# Reading a nanobody's interface with ribonuclease HIII

The target is the RNase H type-2 domain of ribonuclease HIII from Exiguobacterium sibiricum: WSVVGSDEVGKGDFFGPLVVVAAYVDKTKIELVRELGVRDSKNVSDPEIRTIARDLHAVIPYEYRILHNPDYNRMQRTMTQGKMTALLHNSALNGLLTRLDEPPQAILIDQFAEKAVYYKHLSGETNQVKDNVYFSTKAEGIHVAVAAASILARAIFLKEMDQLSRQTGTEIPKGAGAKVDQVAASLLLRYGPERLQEWTKYHFANTKKAEALAKK

The starting binder is a 121-residue nanobody: EVQLVESGGGVVQPGGSLRLSCAASGFSFYHNQMYWYRQAAGIERELIASINMLDGTDYVKSVKGRFTISRDNSENTMYLQMNSLRAEDTGLYYCATVNFSGLSFTGPFHWGQGTLVTVSS

Modelled complex:
């Protein structure tokens, strides 16, 4: 099957953007894509992610959407992260479909919300991608196009995190755990709350935890 | 605010070359996917080339091998080198990006004003 797959990275990360990738793998290229090392992204190291993503751009078409922290925080005032994610998937899918000579046989979205909720989020959009769209929590195991999208999204996210580490002068951690709270507190003390908003999903609980730590 | 300004259009003979420029400001140029579109009279805008932060490039079939997209991140400028121009390449050429910056969210695409390319004998 020639399939478009889509996936997102960054939803659970306090620092850094929300990234969505849609990628197309023609059935005749499935083995080539696997030969480049594309597989379940959980089993791919960060250095390998960067290498595979570099090689993929010459082999398959893909589209990405990056919602950077300032825009994320502005949009968060009026919409949920789930809605932002749905809008980004739909935008990336629309963009990719315009670049294909023929429609894909299927579109497989790595499930982040129930199908009904996904389309409820899109209800205000005039260009909703609905035809042959499937959702699965195990989408990377169903088709390599989703694994490719996942790897590309992670590569983009890692490049964004590299940029944040350079801008802040500190190694920026992934996730939303206690280490993230500590780094956020040090950045808050050093640069202030306005600069912290430029680098973070400010509505996360990590912001309040970092504020408390900075006062001690 | 996102601003995109195209330049370098003009009149050229078939087989000739032009280099288009897109000067960008108001967003993180390096990180955004950038596009060239063209619009012939009476036709919808057509995506012809794209470049992204992973140094990936893509081209529509009709320009592949003749057009080259590139960028200079230090100048926040994207380029389109157009070689072996044909009459059907005539049209208004736009640069575009997807960016959600600013106070309004009306869509994912931001467009320049366009630069006219005319290929005629």
């Amino acid at each position: 099957w020639s399939v478009v797959g889509s996936d997102e990275v960054g939803k659970g990360d306090f620092f850094g953007p929300l990234v969505v990738v849609a990628a197309y793998v023609d059935k005749t290229k499935i083995e080539l894509v696997r030969e480049l090392g594309v597989r379940d992204s959980k089993n791919v190291s960060d250095p390998e992610i960067r290498t595979i993503a570099r090689d993929l751009h010459a082999v398959i078409p893909y589209e990405y959407r990056i919602l950077h922290n300032p825009d994320y925080n502005r949009m968060q005032r009026t919409m949920t992260q789930g809605k932002m994610t749905a809008l980004l998937h739909n935008s990336a899918l629309n963009g990719l479909l315009t670049r294909l000579d023929e429609p894909p046989q299927a579109i497989l979205i790595d499930q982040f919300a129930e199908k009904a909720v996904y389309y409820k989020h899109l209800s205000g959009e005039t260009n909703q991608v609905k035809d042959n769209v499937y959702f699965s929590t195990k989408a990377e195991g169903i088709h390599v196009a989703v694994a490719a999208a996942s790897i590309l999204a992670r590569a983009i996210f890692l490049k964004e995190m590299d940029q944040l580490s350079r801008q802040t002068g500190t190694e920026i951690p992934k996730g939303a755990g206690a280490k993230v709270d500590q780094v956020a507190a040090s950045l808050l003390l050093r640069y202030g709350p306005e600069r912290l908003q430029e680098w973070t999903k400010y509505h996360f609980a990590n912001t309040k935890k970092a504020e408390a730590l900075a006062k001690k | 605010e996102v601003q995109l300004v195209e330049s370098g259009g003009g009149v050229v003979q078939p087989g000739g070359s032009l280099r288009l420029s897109c000067a960008a400001s108001g967003f993180s140029f390096y990180h955004n996917q950038m596009y060239w579109y063209r619009q012939a009279a009476g036709i919808e805008r057509e995506l012809i080339a794209s470049i992204n932060m992973l140094d990936g490039t893509d081209y529509v079939k009709s320009v592949k091998g003749r057009f080259t997209i590139s960028r200079d991140n230090s100048e926040n400028t994207m380029y389109l080198q157009m070689n072996s121009l044909r009459a059907e390449d005539t049209g208004l050429y736009y640069c575009a990006t997807v960016n959600f910056s600013g106070l309004s969210f009306t869509g994912p695409f931001h467009w320049g004003q366009g630069t006219l390319v005319t290929v005629s004998s």

The site centers on a target strand, Tyr62 to Leu67, which mixes aromatic, aliphatic and charged side chains. Neighboring target helices present Ile156, Lys159 and Glu160 to the binder's CDR1 and CDR2 loops, Arg99 to CDR2 and the framework, and Arg74, Met75 and Leu88 to CDR3. Numbering is sequential along each chain, with no antibody scheme, and every change is made in the binder.

All structures and binding outcomes here are computed predictions, and none has been measured.

## CDR3 beside the target's Arg74

How does Ser101Arg look for binding? Unremarkable, with predicted binding about the same. The binder's serine only grazes target Asp71 and Arg74, and arginine grazes just Arg74. The new charge probably matters little because it finds no firm partner. The starting design remains the current lead.

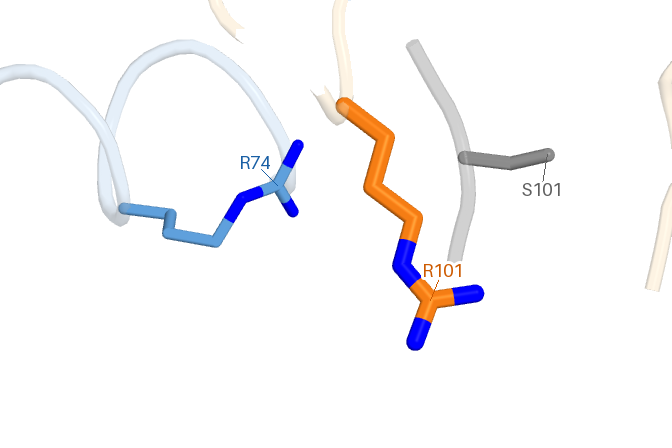
Ser101Arg near target Arg74, with the old binder laid onto the new pose, the old side chain gray, the new one orange and target residues blue. In every panel, a dashed line is a polar contact in that particular model; the text goes by what most predictions agree on, which may be fewer bonds.

## CDR2 and CDR1 along the strand

Would swapping the current lead for the Met53Glu variant improve binding? No, a setback is predicted. Methionine rests against target Tyr64, Ile156 and Lys159. Glutamate keeps the backbone hydrogen bonds and adds a side-chain bond to Tyr64, but no longer lies against Lys159. Stripping water from a carboxylate in this largely nonpolar spot likely costs more than the new bond repays.

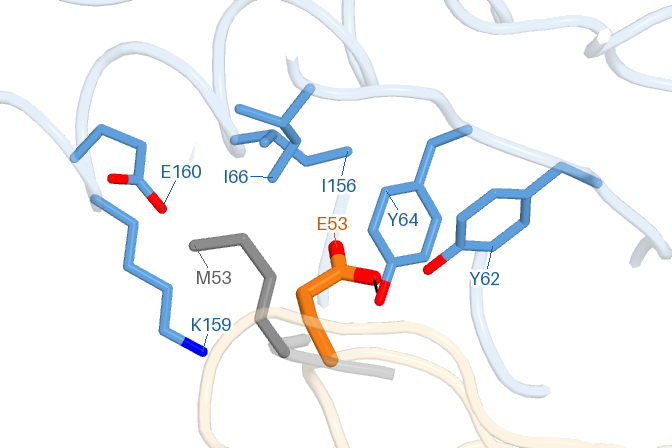
Met53Glu among target Tyr64, Ile156, Lys159 and Glu160.

Which binds more tightly, the current lead or a variant with Gln33Ile, Asn52Asp and Asp58His? The variant is predicted to, and it becomes the current lead. Isoleucine touches target Glu63 and Tyr64 without glutamine's hydrogen bonds, while the new aspartate keeps asparagine's bond to target Tyr62. Histidine replaces a salt bridge to target Arg99 with packing, and binder Ser50 gains a hydrogen bond to that arginine. With several polar links lost, the contacts do not readily explain the gain, and no single change can claim it.

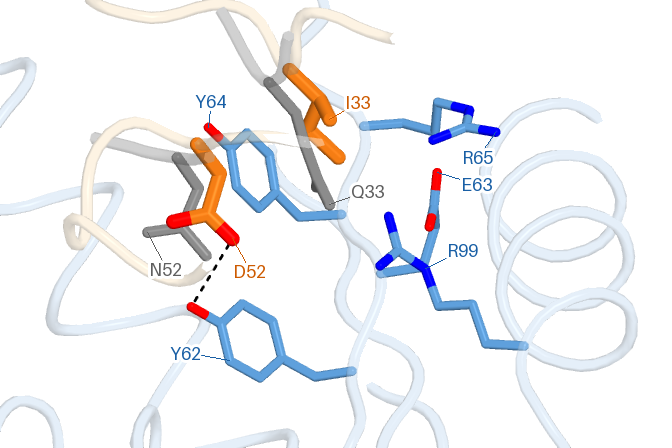
Gln33Ile and Asn52Asp beside target Tyr62, Glu63, Tyr64 and Arg99.

How does Asp52Met look? Poor, as modelled binding deteriorates. Methionine still meets target Tyr62 and Tyr64 but loses the hydrogen bond to Tyr62, and binder Met53 stops packing against Tyr64. Asparagine and aspartate both make that bond, suggesting that this position suits a short polar side chain.

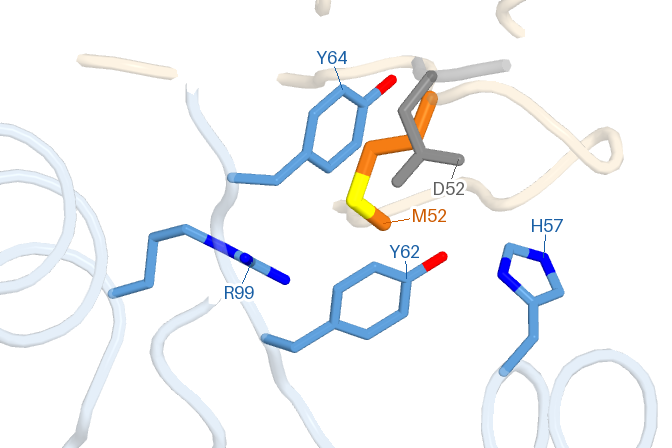
Asp52Met with target His57, Tyr62, Tyr64 and Arg99.

Would adopting Leu54Phe and His58Tyr improve on the current lead? Yes, an improvement is predicted, and both changes carry forward. Phenylalanine retains leucine's contacts with target Tyr62, Ile156 and Lys159, and trades a backbone hydrogen bond to target His57 for packing against it. Tyrosine, like histidine, leans on target Arg99. Larger aromatic side chains may cover these surfaces more fully, although their separate contributions are unknown.

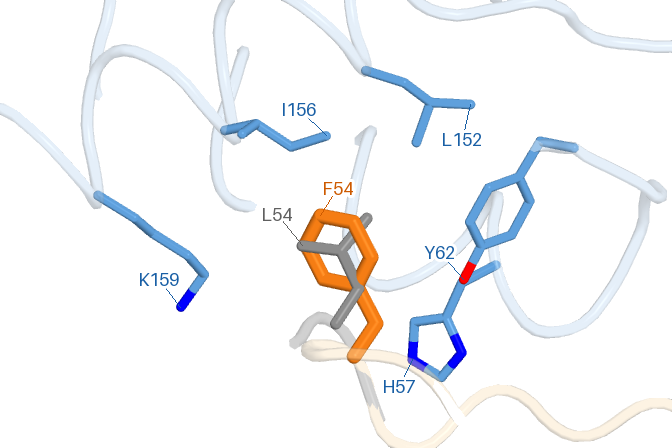
Leu54Phe among target His57, Tyr62, Leu152, Ile156 and Lys159.

## CDR3 across the helices

Compare a variant carrying Phe100Lys, Phe105Met and Thr106Gln with the current lead: which binds more tightly? The current lead does, by prediction. Lysine forms a salt bridge with target Asp71 but gives up the ring's contacts with target Leu67 and Leu88. Binder residue 105 leaves target Met75, Leu87 and Leu88 for Ser91 and Glu125, while residue 106 shifts from target Glu125 to Gly124. The new polar contacts seem a poor exchange for covering a hydrophobic patch.

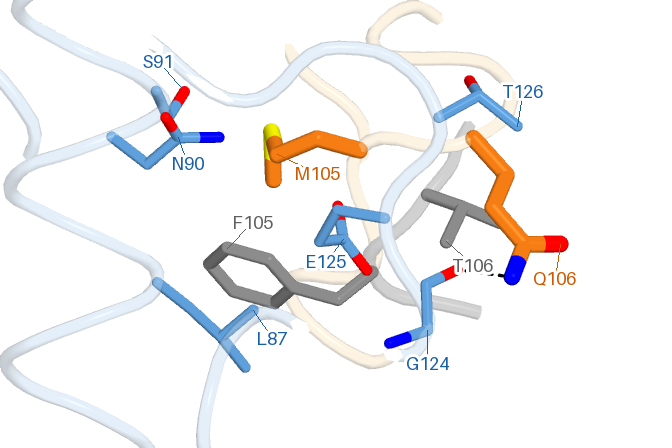
Phe105Met and Thr106Gln near target Leu87, Ser91, Gly124 and Glu125, with the old binder laid onto the new pose.

How do Phe100Tyr and Thr106Ser look together? Computed binding is essentially unchanged, so neither is kept. Tyrosine preserves the ring's contacts, reaches target Met75 and hydrogen-bonds to the backbone of target Ile66. Serine bonds to target Glu125, where threonine packed. The hydroxyl on the ring appears tolerated, but extra hydrogen bonds need not help when they replace bonds to water.

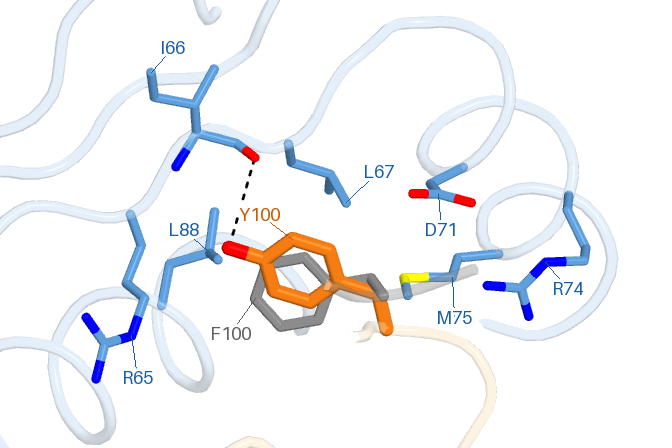
Phe100Tyr among target Ile66, Leu67, Asp71, Met75 and Leu88.

## The strand and its flanks

Would Ile33Gln, restoring the starting residue, improve the current lead? Yes, predicted binding improves slightly, and glutamine is kept. Both side chains sit against target Glu63 and Tyr64, but glutamine also hydrogen-bonds to the Tyr64 backbone. Its amide plausibly satisfies a polar group on the strand that isoleucine cannot.

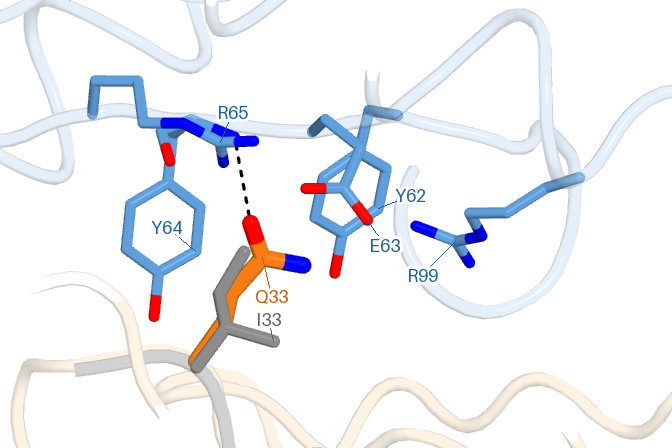
Ile33Gln beside target Glu63, Tyr64 and Arg65.

Which holds the target more tightly, the current lead or a variant with Met53Phe, Val98Glu and Thr106Trp? The current lead, by a wide predicted margin. There, binder Met53 fits against target Tyr64, Ile156 and Lys159, binder Val98 against target Arg65, and binder Thr106 against target Glu125. The variant cannot be placed reliably on the target, so it offers no contacts to compare. Crowding or a buried charge could be responsible, but both are conjecture.

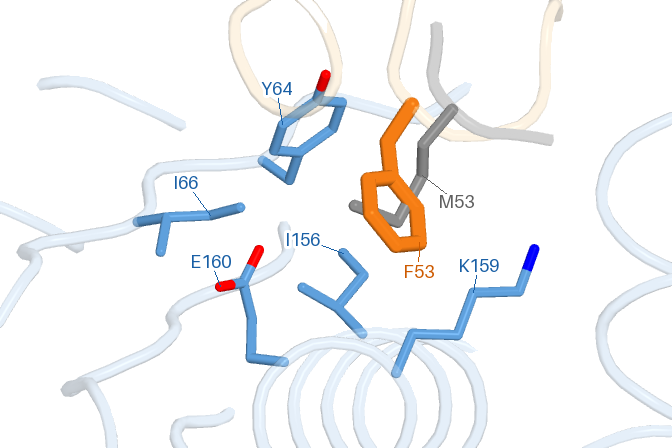
Met53Phe with target Tyr64, Ile66, Ile156 and Lys159.

What is the outlook for His31Trp, Gly56Tyr and Phe100Arg? Poor, with weaker binding expected. Tryptophan finds new packing but loses histidine's hydrogen bond to target Glu160, and tyrosine reaches target His57, which glycine hardly met. Arginine bonds to the backbone of target Ile66 while abandoning target Leu67, Asp71 and Leu88. This echoes the Phe100Lys variant and suggests that uncovering those leucines is costly, though neither variant isolates the effect.

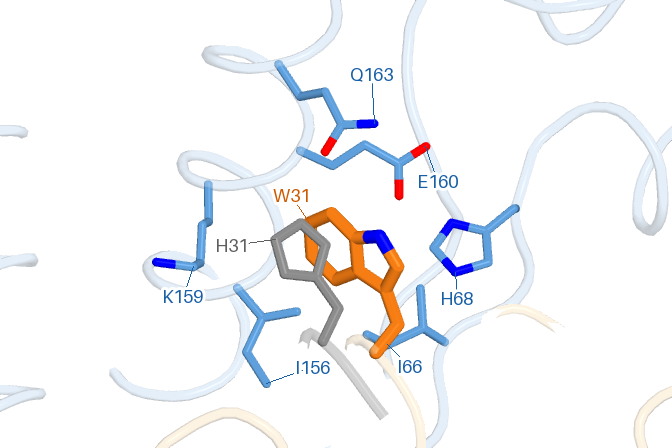
His31Trp near target Ile66, His68, Lys159 and Glu160.

Would moving to His31Glu and Gln33Arg be an improvement? No, the prediction is a step backward. Glutamate bonds to target His68 but puts negative charge beside target Glu160, formerly histidine's hydrogen-bond partner. Arginine gains a salt bridge with target Glu63 yet approaches target Arg99. Repulsion at one or both positions may outweigh the attractions.

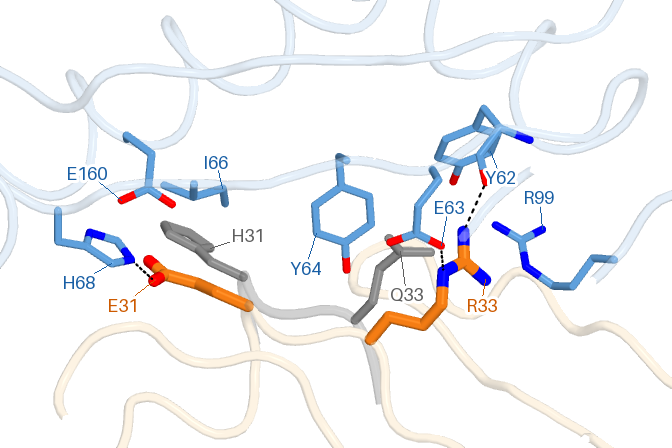
Gln33Arg and His31Glu with target Glu63, His68, Arg99 and Glu160.

Set a variant with Tyr35Arg and Phe54Tyr against the current lead: which binds more tightly? The current lead, with the variant predicted to be far weaker. Binder Tyr35 hydrogen-bonds to both Glu63 and Arg65 on the target, whereas arginine pairs with the first and brings like charge to the second. The new tyrosine bonds to the backbone of target Ile156 but loses phenylalanine's contacts with target Ala53, Tyr62, Leu152 and Ala155. Binder His31 and Gln33 also lose bonds to target Tyr64, so either change may be unsettling the wider interface.

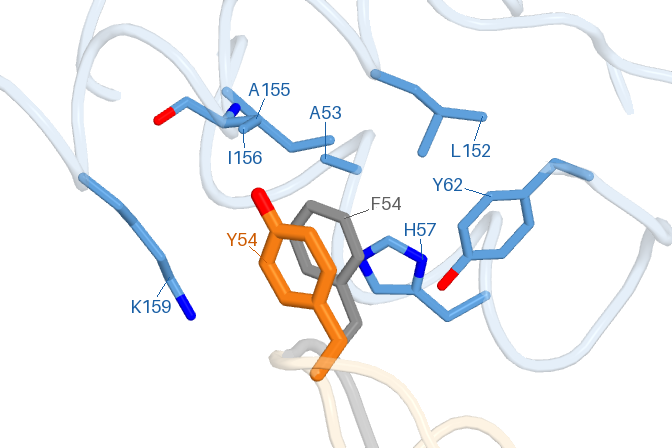
Phe54Tyr among target Ala53, Tyr62, Leu152, Ala155 and Ile156.

How do Tyr30Glu and Asp55Gln look for binding? Mildly promising: predicted binding improves slightly, and this variant becomes the current lead. Glutamate loses tyrosine's hydrogen bond to target Lys159 and finds no lasting partner, while binder residue 55 only skims target His57 before and after. Binder His31 now rests against Lys159 on the target, but the contacts offer no clear explanation.

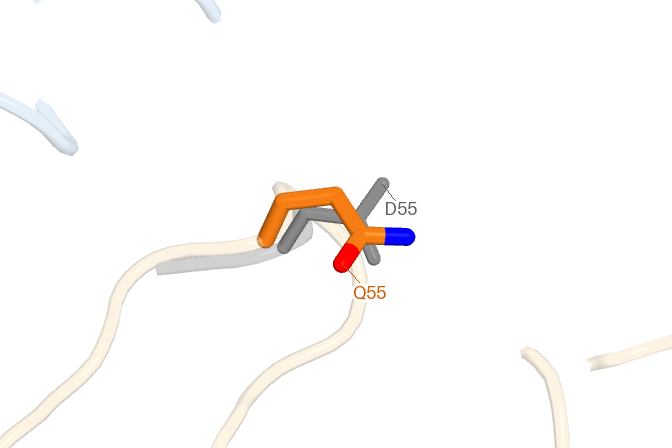
Asp55Gln, with no target residue close enough to be drawn.

Would taking Gln33Lys and Ser101His improve on the current lead? No, it is a lateral move by prediction, and neither change is kept. Lysine gains a salt bridge with target Glu63, but loses glutamine's side-chain bond to the backbone of target Tyr64 and sits near target Arg99. These effects may cancel. Histidine retains serine's hydrogen bond to target Asp71, which comes from the binder's backbone.

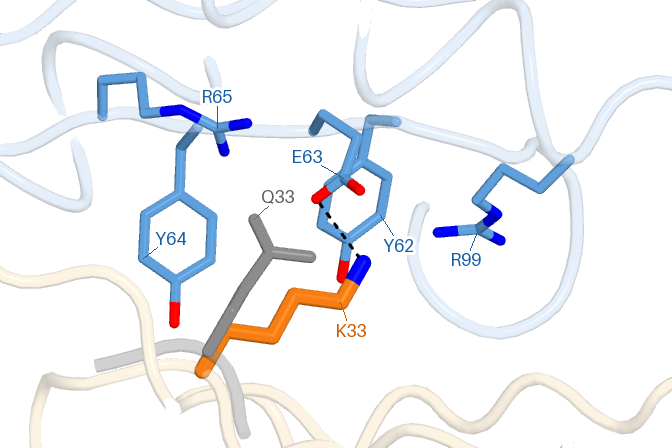
Gln33Lys beside target Glu63, Tyr64 and Arg99.

## The whole interface

The best design overall is the variant that adds Tyr30Glu and Asp55Gln: EVQLVESGGGVVQPGGSLRLSCAASGFSFEHNQMYWYRQAAGIERELIASIDMFQGTYYVKSVKGRFTISRDNSENTMYLQMNSLRAEDTGLYYCATVNFSGLSFTGPFHWGQGTLVTVSS

It differs from the start by Tyr30Glu, Asn52Asp, Leu54Phe, Asp55Gln and Asp58Tyr, and its predicted binding is far better, with a confidently modelled interface.

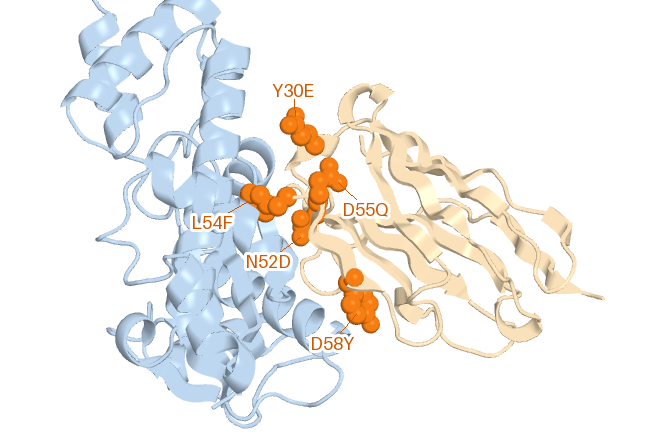
The final complex, with the target pale blue, the binder pale orange and side chains that differ from the start as orange spheres.

Along the target strand, the predictions favor hydrogen-bonding partners: binder Gln33 for the Tyr64 backbone, binder Tyr35 for Glu63 and Arg65, and a short polar residue at binder position 52 for Tyr62. Nearby, binder His31 suits target Glu160.

On either side, they favor nonpolar cover. Binder Met53 and Phe54 lie against the surface around target Ile156, and aromatic rings at binder positions 100 and 105 cover the patch around target Leu88. Binder Tyr58 rests on target Arg99, while binder position 101 appears tolerant.

The predictions disfavor glutamate at binder position 53 and methionine at 52. Less certainly, since the changes come in groups, they disfavor removing the CDR3 rings, adding a hydroxyl at 54, or placing an acid at 31 or arginine at 35. Target Glu63 invites a salt bridge, but target Arg65 and Arg99 lie close by, and no variant that forms one is predicted to bind better.